# A nanobody against a Bacteroidota single-stranded DNA-binding protein

The target is a single-stranded DNA-binding protein from Bacteroidota. The site combines a largely hydrophobic helical face, an acidic loop and a few strand residues.

Target: MKIAVEKGQDKAFLPDGRHTVTITHIDEGTSEYKGVPFFAARFENEDGFVNQRFYLSPGGMPIIIALCEAVGIEPKEGQDIDTKQLIGKEVSVEVGDYTYNNPEDGNERTLKQASNFESPVD

Starting nanobody: DVQLVESGGGLVQAGGSLRLSCAASGFTFSYAVLYWGRQAPGKGREWVSGISGAGGDTAYASSVKGRFTISRDNAKNTLYLQMNNLKPEDTALYYCARFEFRRSSGSFRNYWGQGTQVTVSS

Modelled complex:
């Protein structure tokens, strides 16, 4: 059963607010509804975790760039940035609820999300 | 050789309009997710707007939404930015850029042009 696939999820979700975390896992997939490609990152520290998808779309692109800058990856023209380079990087994230309406069925959804990526605070 | 060449910049009074163009070569234009960015004096790069390869998905920074329109002509390999109701804070070097994600390697690349200057006088 795929629900049990996150067996390394003994930790609770991080409480709302800003946290310094480490990226511990990168996975790739496509969205369930429109098949939009994404990579997903697990952010965690001793207090808990949060997962976040990064969509490969016009609206998701600036978020991916912001994450790279926050972890100290400088993009160079024409040079590959491997998403696995993110694993082990520290980053400051804001954890909170994100609520949206699914435009196809109108249902409201609420998810724990990581946002506002910044370089870690010393 | 990926090439992105911007044009259409200039000096304009507040409230005016400009249309920027970006001529592209060296890649399959119709597959590429493209964006406009800008860099104001004393500030970092700011993402402005992005567009999918087919042109059906667009996204805008909140600071320009409703005033700027991104478009593309895949027959002419050209990206456009229509800028209306320009403000002094829109003064910046505007550049077009290509964001490429390669799922086979889990990596991404950025390419950008040299830019075209837009100056909005009060």
């Amino acid at each position: 059963m795929k629900i049990a696939v996150e067996k390394g999820q003994d930790k609770a979700f991080l409480p709302d607010g800003r946290h310094t975390v480490t990226i511990t896992h990168i996975d790739e997939g496509t969205s369930e509804y429109k098949g939009v490609p994404f990579f997903a990152a697990r952010f965690e520290n001793e207090d808990g975790f949060v997962n976040q998808r990064f969509y490969l779309s016009p609206g998701g692109m600036p978020i991916i760039i912001a994450l790279c800058e926050a972890v100290g990856i400088e993009p160079k023209e024409g040079q590959d940035i491997d998403t696995k380079q993110l694993i082990g990087k520290e980053v400051s994230v804001e954890v909170g609820d994100y609520t949206y309406n699914n435009p196809e069925d109108g249902n409201e959804r609420t998810l724990k999300q990581a946002s506002n990526f910044e370089s870690p605070v010393d | 050789d990926v090439q992105l060449v911007e044009s259409g910049g200039g000096l304009v009074q507040a409230g005016g309009s400009l249309r920027l163009s970006c001529a592209a070569s060296g890649f399959t234009f119709s597959y590429a997710v493209l964006y406009w960015g800008r860099q104001a004096p004393g500030k970092g790069r700011e993402w402005v707007s992005g567009i999918s390869g087919a042109g059906g998905d667009t996204a805008y920074a909140s600071s320009v939404k409703g005033r700027f329109t991104i478009s593309r002509d895949n027959a002419k390999n050209t990206l456009y930015l229509q800028m209306n109701n320009l403000k002094p804070e829109d003064t910046a070097l505007y550049y077009c850029a290509r964001f490429e994600f390669r799922r086979s390697s889990g990596s991404f690349r950025n390419y950008w042009g040299q830019g075209t200057q837009v100056t909005v006088s009060s």

All structures and outcomes here are predictions, however plausible, and none is measured. Numbering is sequential along each chain, not by an antibody scheme. Edited residues are always the nanobody's, and their contact partners are the target's.

## The target's acidic loop

Trial 1 is p.Gly50Leu/p.Ser105Ile/p.Arg109Met/p.Tyr111Gln. Gly50 grazes Pro58 and Ser105 grazes Asp82, while Arg109 forms a salt bridge with Asp80 and Tyr111 lies against Glu77 and Gly78. The design ranks far lower than the start. No reliable complex emerges, so contacts cannot tell us why.

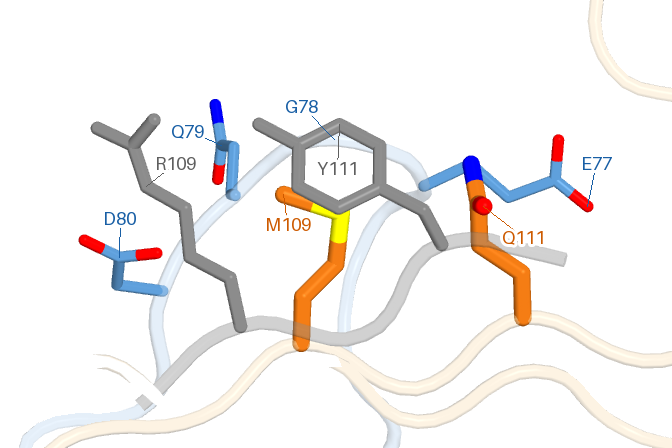
The edits p.Arg109Met/p.Tyr111Gln beside target Glu77 to Asp80, with old side chains gray, new ones orange and target residues blue. Dashes in these pictures mark polar contacts in a single prediction; the text follows the consensus of the predictions, so the two can differ.

Trial 2, p.Ser52Val/p.Tyr111Leu, replaces a serine that brushes Pro58 and the same loop-facing tyrosine. It too ranks far lower, without a dependable binding mode. Both trials remove Tyr111, which suggests that its ring matters, though neither isolates it.

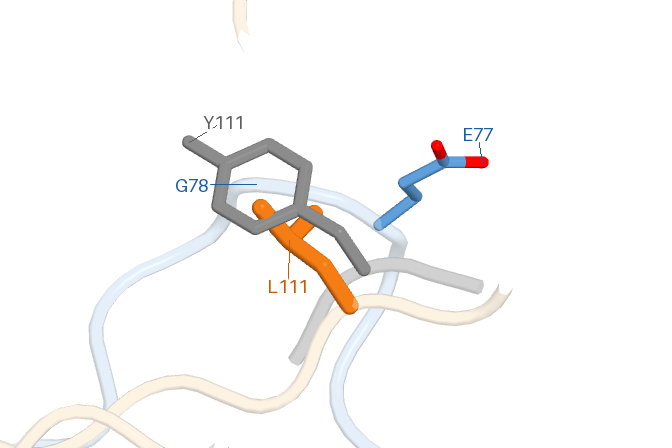
The edit p.Tyr111Leu beside target Glu77 and Gly78.

## Around target Leu56

In trial 3, p.Phe101Lys/p.Arg103Tyr changes CDR3 residues resting on Leu56 and Pro37, respectively. The result ranks lower. Lys101 touches both and forms a salt bridge with Glu28, while Tyr103 hardly reaches Pro37. The new ion pair may not repay the cost of putting a charge beside hydrophobic residues.

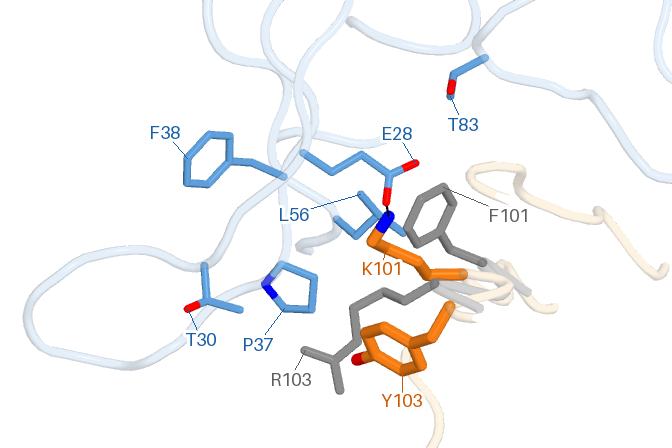
The edits p.Phe101Lys/p.Arg103Tyr near target Glu28, Pro37 and Leu56.

Trial 4, p.Tyr31Glu/p.Phe101Tyr, alters a tyrosine with no lasting contact and the phenylalanine on Leu56. It ranks higher and becomes the best design so far. Tyr101 keeps Leu56 and hydrogen-bonds to Glu28, whereas Glu31 finds no steady partner. The likelier contributor is Tyr101, whose hydroxyl-tipped ring suits a boundary between hydrophobic and acidic surface.

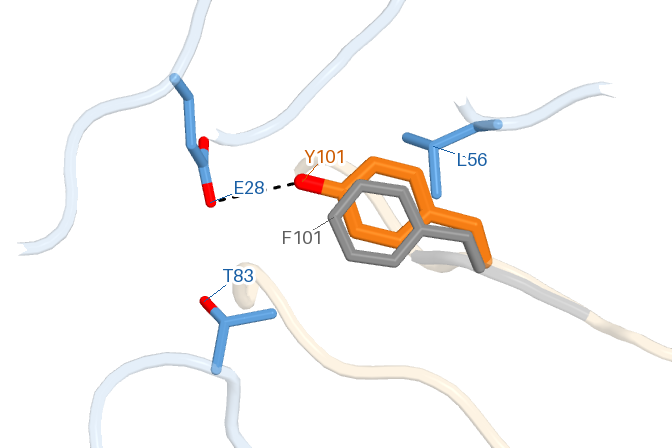
The edit p.Phe101Tyr with target Glu28, Leu56 and Thr83.

Trial 5 makes p.Val33Leu/p.Ser107Thr, where Val33 touches Pro58 and Ser107 touches Asp80. This ranks higher again, and both edits are carried forward with those of trial 4. Leu33 spans Ser57, Pro58 and Met61, and Thr107 lies along Asp80, Ile81 and Asp82. Each adds one carbon and probably fills spare room, but their effects cannot be separated.

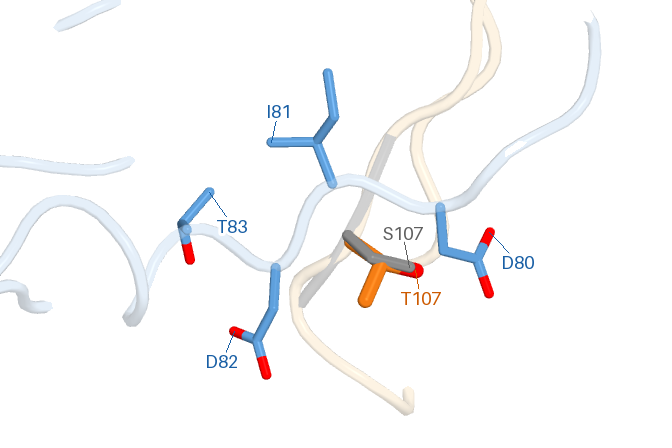
The edit p.Ser107Thr alongside target Asp80 to Thr83.

## The target's helical face and its rim

Trial 6 is p.Phe99Trp/p.Gly106His/p.Asn110Glu/p.Tyr111His. Phe99 sits on Leu56, Met61 and Ile64, Gly106 and Asn110 make backbone hydrogen bonds to Thr83 and Gly78, and Tyr111 covers Glu77 and Gly78. The ranking is essentially unchanged, and the edits are not kept. Trp99 retains the same partners, while His106 hydrogen-bonds to Glu28 and His111 to Glu77. The backbone bonds survive, which may explain the tolerance.

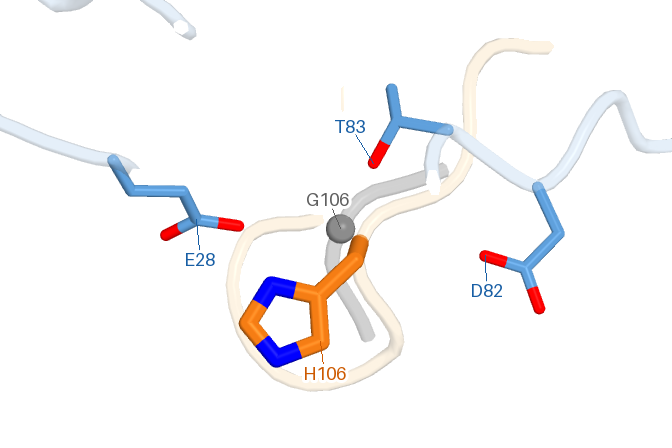
The edit p.Gly106His near target Glu28, Asp82 and Thr83.

Trial 7, p.Ser52Phe/p.Phe99Trp, enlarges the serine now resting on Pro58 and the ring on Leu56, Met61 and Ile64. It ranks far below the best design so far. Phe52 still meets Pro58, but Trp99 loses Leu56. Since trial 6 tolerates Trp99, crowding by Phe52 is the likelier cause.

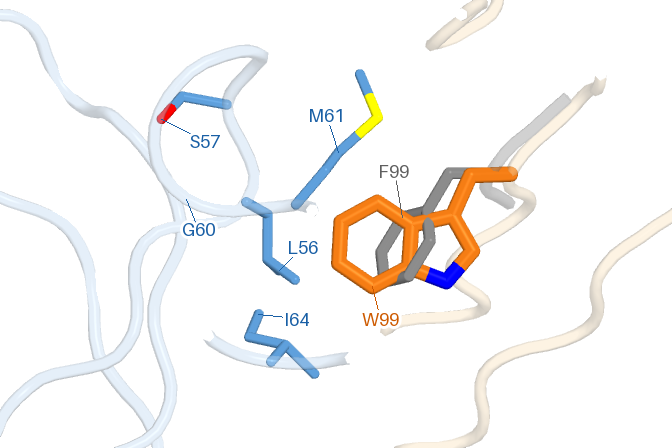
The edit p.Phe99Trp against target Leu56, Met61 and Ile64.

In trial 8, p.Tyr35Asn/p.Tyr101Arg removes one tyrosine from Met61 and Ile65 and another from Glu28 and Leu56. The pair ranks much lower. Asn35 only skims Met61, and Arg101 touches Pro37 and Leu56 without bonding to Glu28. Lost aromatic cover over hydrophobic surface is a plausible reason.

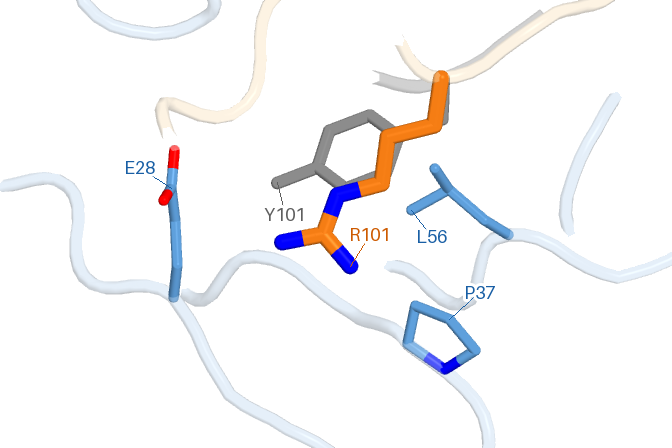
The edit p.Tyr101Arg with target Glu28, Pro37 and Leu56.

Trial 9 combines p.Gly50Ala/p.Asp57Thr/p.Arg103Lys/p.Asn110Leu. Gly50 and Asp57 border Pro58, Arg103 touches Pro37, and Asn110 bonds to the Gly78 backbone. It ranks about level and is set aside. Ala50 and Thr57 contact Pro58, and Leu110 adds Ile65 and Pro75, but Lys103 leaves Pro37 and nanobody Leu33 loses Met61. Gains and losses may cancel.

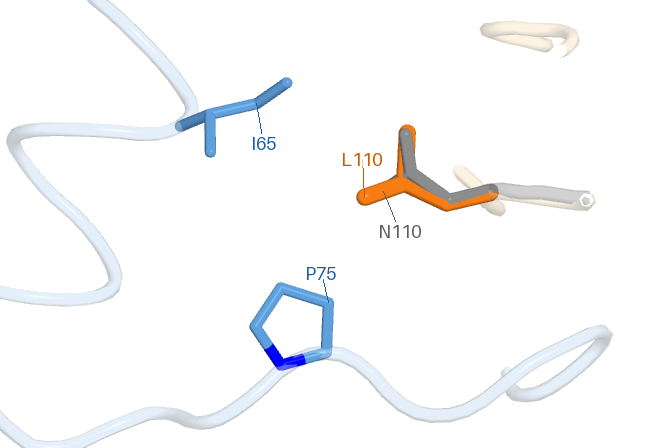
The edit p.Asn110Leu near target Ile65 and Pro75.

Trial 10, p.Gly50Ser/p.Arg109Ser, changes the glycine grazing Pro58 and Met61 and the arginine paired with Asp80. Again the ranking hardly moves, and neither edit is retained. Ser50 hydrogen-bonds to the Pro58 backbone, and Ser109 barely reaches the loop. Nanobody Arg102 takes over the Asp80 salt bridge, perhaps cushioning the loss.

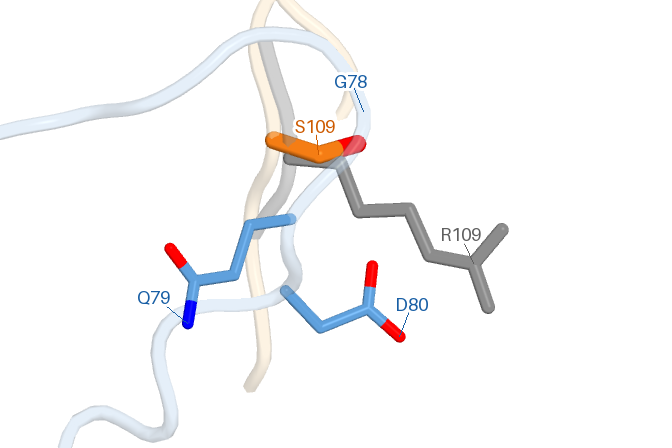
The edit p.Arg109Ser beside target Gly78, Gln79 and Asp80.

With p.Tyr35Ser/p.Phe99Arg, trial 11 replaces rings that together cover Leu56, Met61, Ile64 and Ile65. This design ranks far lower. Ser35 has no stable contact, and Arg99 keeps only Met61. A small polar residue and a charged one are probably poor partners for so hydrophobic a face.

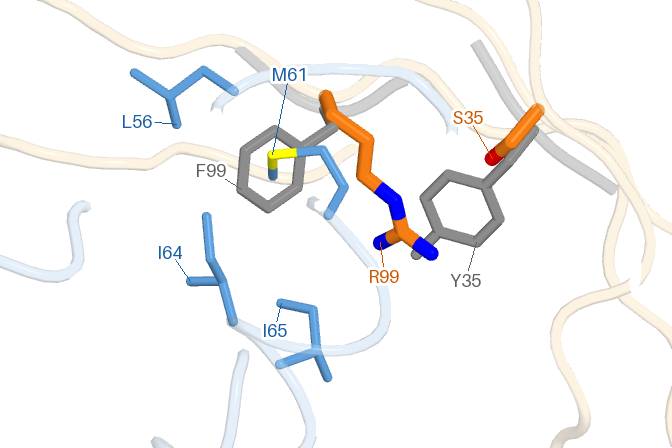
The edits p.Tyr35Ser/p.Phe99Arg facing target Leu56, Met61, Ile64 and Ile65.

## Between target Ile81 and Pro58

Trial 12 is p.Ile51Met/p.Tyr101Ile/p.Phe108Met/p.Tyr111Lys. Ile51 brushes the helix, Tyr101 bonds to Glu28, Phe108 nestles among Ile64, Cys68, Ile81 and Thr83, and Tyr111 covers Glu77 and Gly78. The combination ranks lower. Ile101 loses Glu28, Met108 loses Ile64, and Lys111 gives up Gly78 while forming a salt bridge with Glu77. That bridge apparently cannot make up for the missing rings.

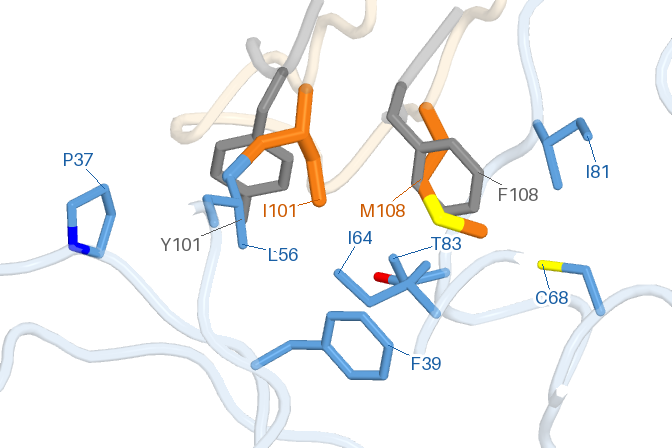
The edits p.Tyr101Ile/p.Phe108Met among target Leu56, Ile64, Cys68 and Ile81.

Trial 13, p.Asp57Glu/p.Thr58Ile/p.Tyr101Asp/p.Arg103Ser, changes two residues beside Pro58, the tyrosine on Glu28 and Leu56, and the arginine on Pro37. It ranks much lower. Glu57 keeps Pro58, but Ile58 has no steady partner and Ser103 only grazes Pro37. Asp101 stays on Leu56 without bonding to Glu28, which may now repel it.

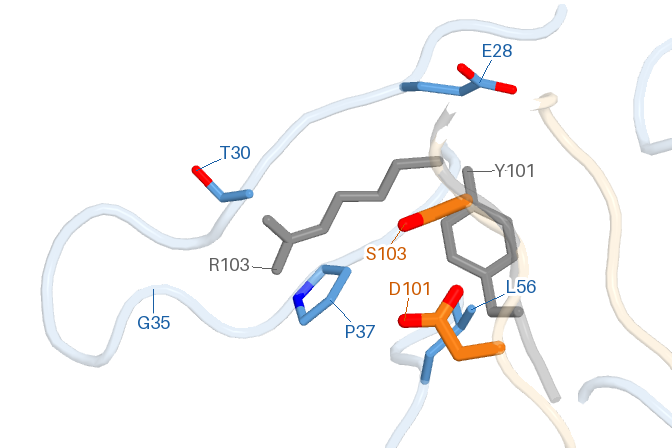
The edits p.Tyr101Asp/p.Arg103Ser near target Glu28, Pro37 and Leu56.

In trial 14, p.Leu34Ile/p.Asp57Tyr swaps a leucine that skims Met61 and the aspartate against Pro58. The variant ranks lower. Ile34 remains marginal, and Tyr57 makes only glancing contact with Lys34 and Pro58 of the target. Its ring may be too large to settle there.

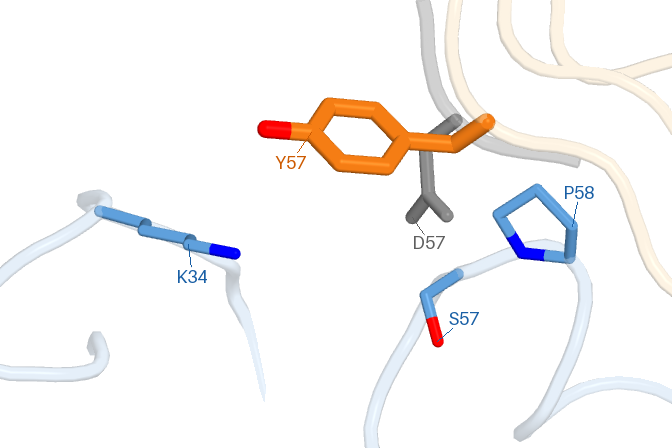
The edit p.Asp57Tyr near target Lys34, Ser57 and Pro58.

Trial 15 brings p.Ser52Asn/p.Arg103Glu/p.Ser105Thr/p.Phe108Leu. Ser52 touches Pro58, Arg103 touches Pro37, Ser105 grazes Asp82, and Phe108 fills the patch around Ile81. It ranks about the same and is not adopted. The first three positions keep their partners, while Leu108 loses Ile64 and Cys68 but holds its backbone bond to Ile81. New contacts elsewhere, including nanobody Phe99 with Ile65 and Arg102 with Asp80, may compensate.

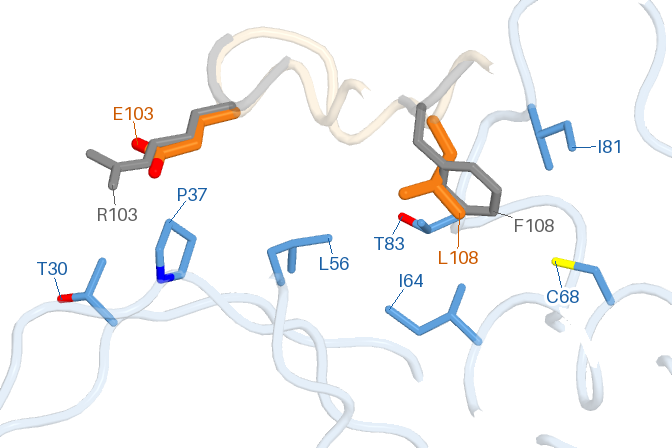
The edits p.Arg103Glu/p.Phe108Leu with target Pro37, Ile64, Cys68 and Ile81.

Trial 16 is p.Leu33Val/p.Thr58Pro/p.Tyr101Phe/p.Thr107Ser. Leu33 spans Ser57, Pro58 and Met61, Thr58 brushes Pro58, Tyr101 bonds to Glu28, and Thr107 follows Asp80 to Asp82. The design ranks far lower. Val33 keeps only Pro58, Phe101 loses the hydrogen bond, and Ser107 scarcely meets the loop. These reversions probably undo earlier gains, though the new proline, which has no steady contact, could also strain CDR2.

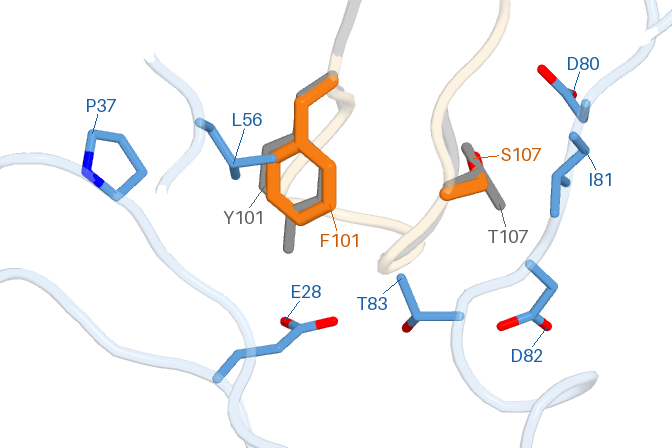
The edits p.Tyr101Phe/p.Thr107Ser with target Glu28, Leu56 and Asp80 to Thr83.

Trial 17 is p.Leu34Met/p.Ser52Asn/p.Ser104Glu/p.Asn110Val. Leu34 skims Met61, Ser52 touches Pro58, Ser104 has no lasting partner, and Asn110 bonds to the Gly78 backbone. This one ranks higher, and all four edits are kept. Val110 preserves the backbone bond and adds Pro75, while contacts at the other three positions are unchanged. That hydrophobic contact may help, but Leu110 also reaches Pro75 in trial 9 without a net gain, so the credit is uncertain.

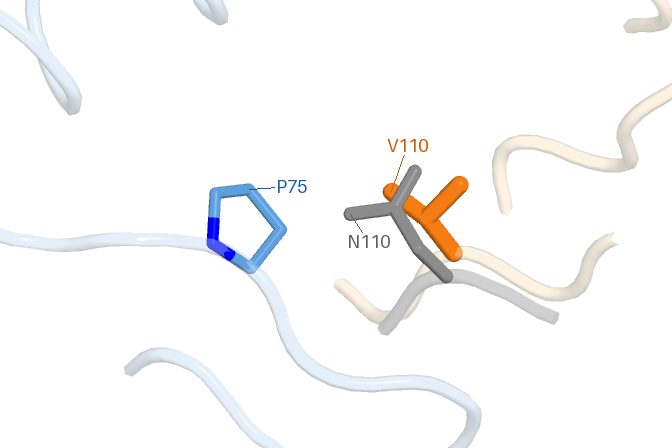
The edit p.Asn110Val beside target Pro75.

## The whole interface

The best design overall comes from trial 17 and carries p.Tyr31Glu/p.Val33Leu/p.Leu34Met/p.Ser52Asn/p.Phe101Tyr/p.Ser104Glu/p.Ser107Thr/p.Asn110Val. It ranks far higher than the start, with a confidently predicted interface.

Final nanobody: DVQLVESGGGLVQAGGSLRLSCAASGFTFSEALMYWGRQAPGKGREWVSGINGAGGDTAYASSVKGRFTISRDNAKNTLYLQMNNLKPEDTALYYCARFEYRRESGTFRVYWGQGTQVTVSS

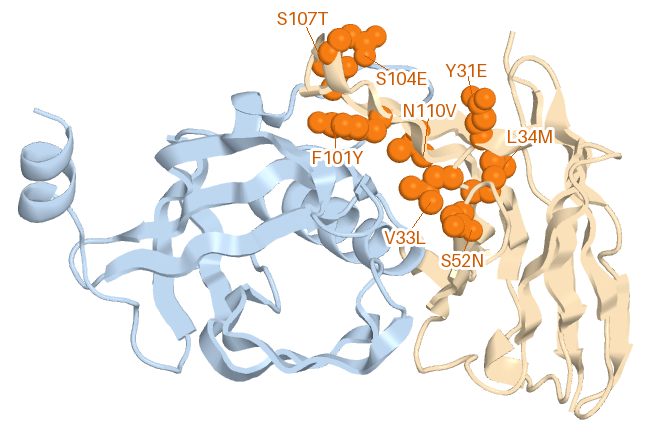
The final complex, with the target pale blue, the nanobody pale orange and side chains that differ from the start as orange spheres.

The predictions favor hydrophobic cover over the target's Leu56 and helical face, supplied by nanobody Leu33 and the rings of Tyr35 and Phe99. They also favor tyrosine at position 101, since every trial replacing it ranks lower, although always alongside other edits. In the final model it rests on Pro37 and Leu56 without the Glu28 hydrogen bond, so that bond may not be its whole value.

Along the acidic loop, the favored CDR3 makes backbone hydrogen bonds from positions 106, 108 and 110 to target Thr83, Ile81 and Gly78. It has threonine at 107, hydrophobic side chains at 108 and 110, and a ring at 111. The salt bridge from nanobody Arg109 looks replaceable when Arg102 can stand in.

The predictions argue against small polar residues at nanobody position 35, charge at 99 or 101, and bulky rings at 52 or 57 beside target Pro58. Overall, they favor modest changes that extend packing while preserving the aromatic contacts and backbone pairing.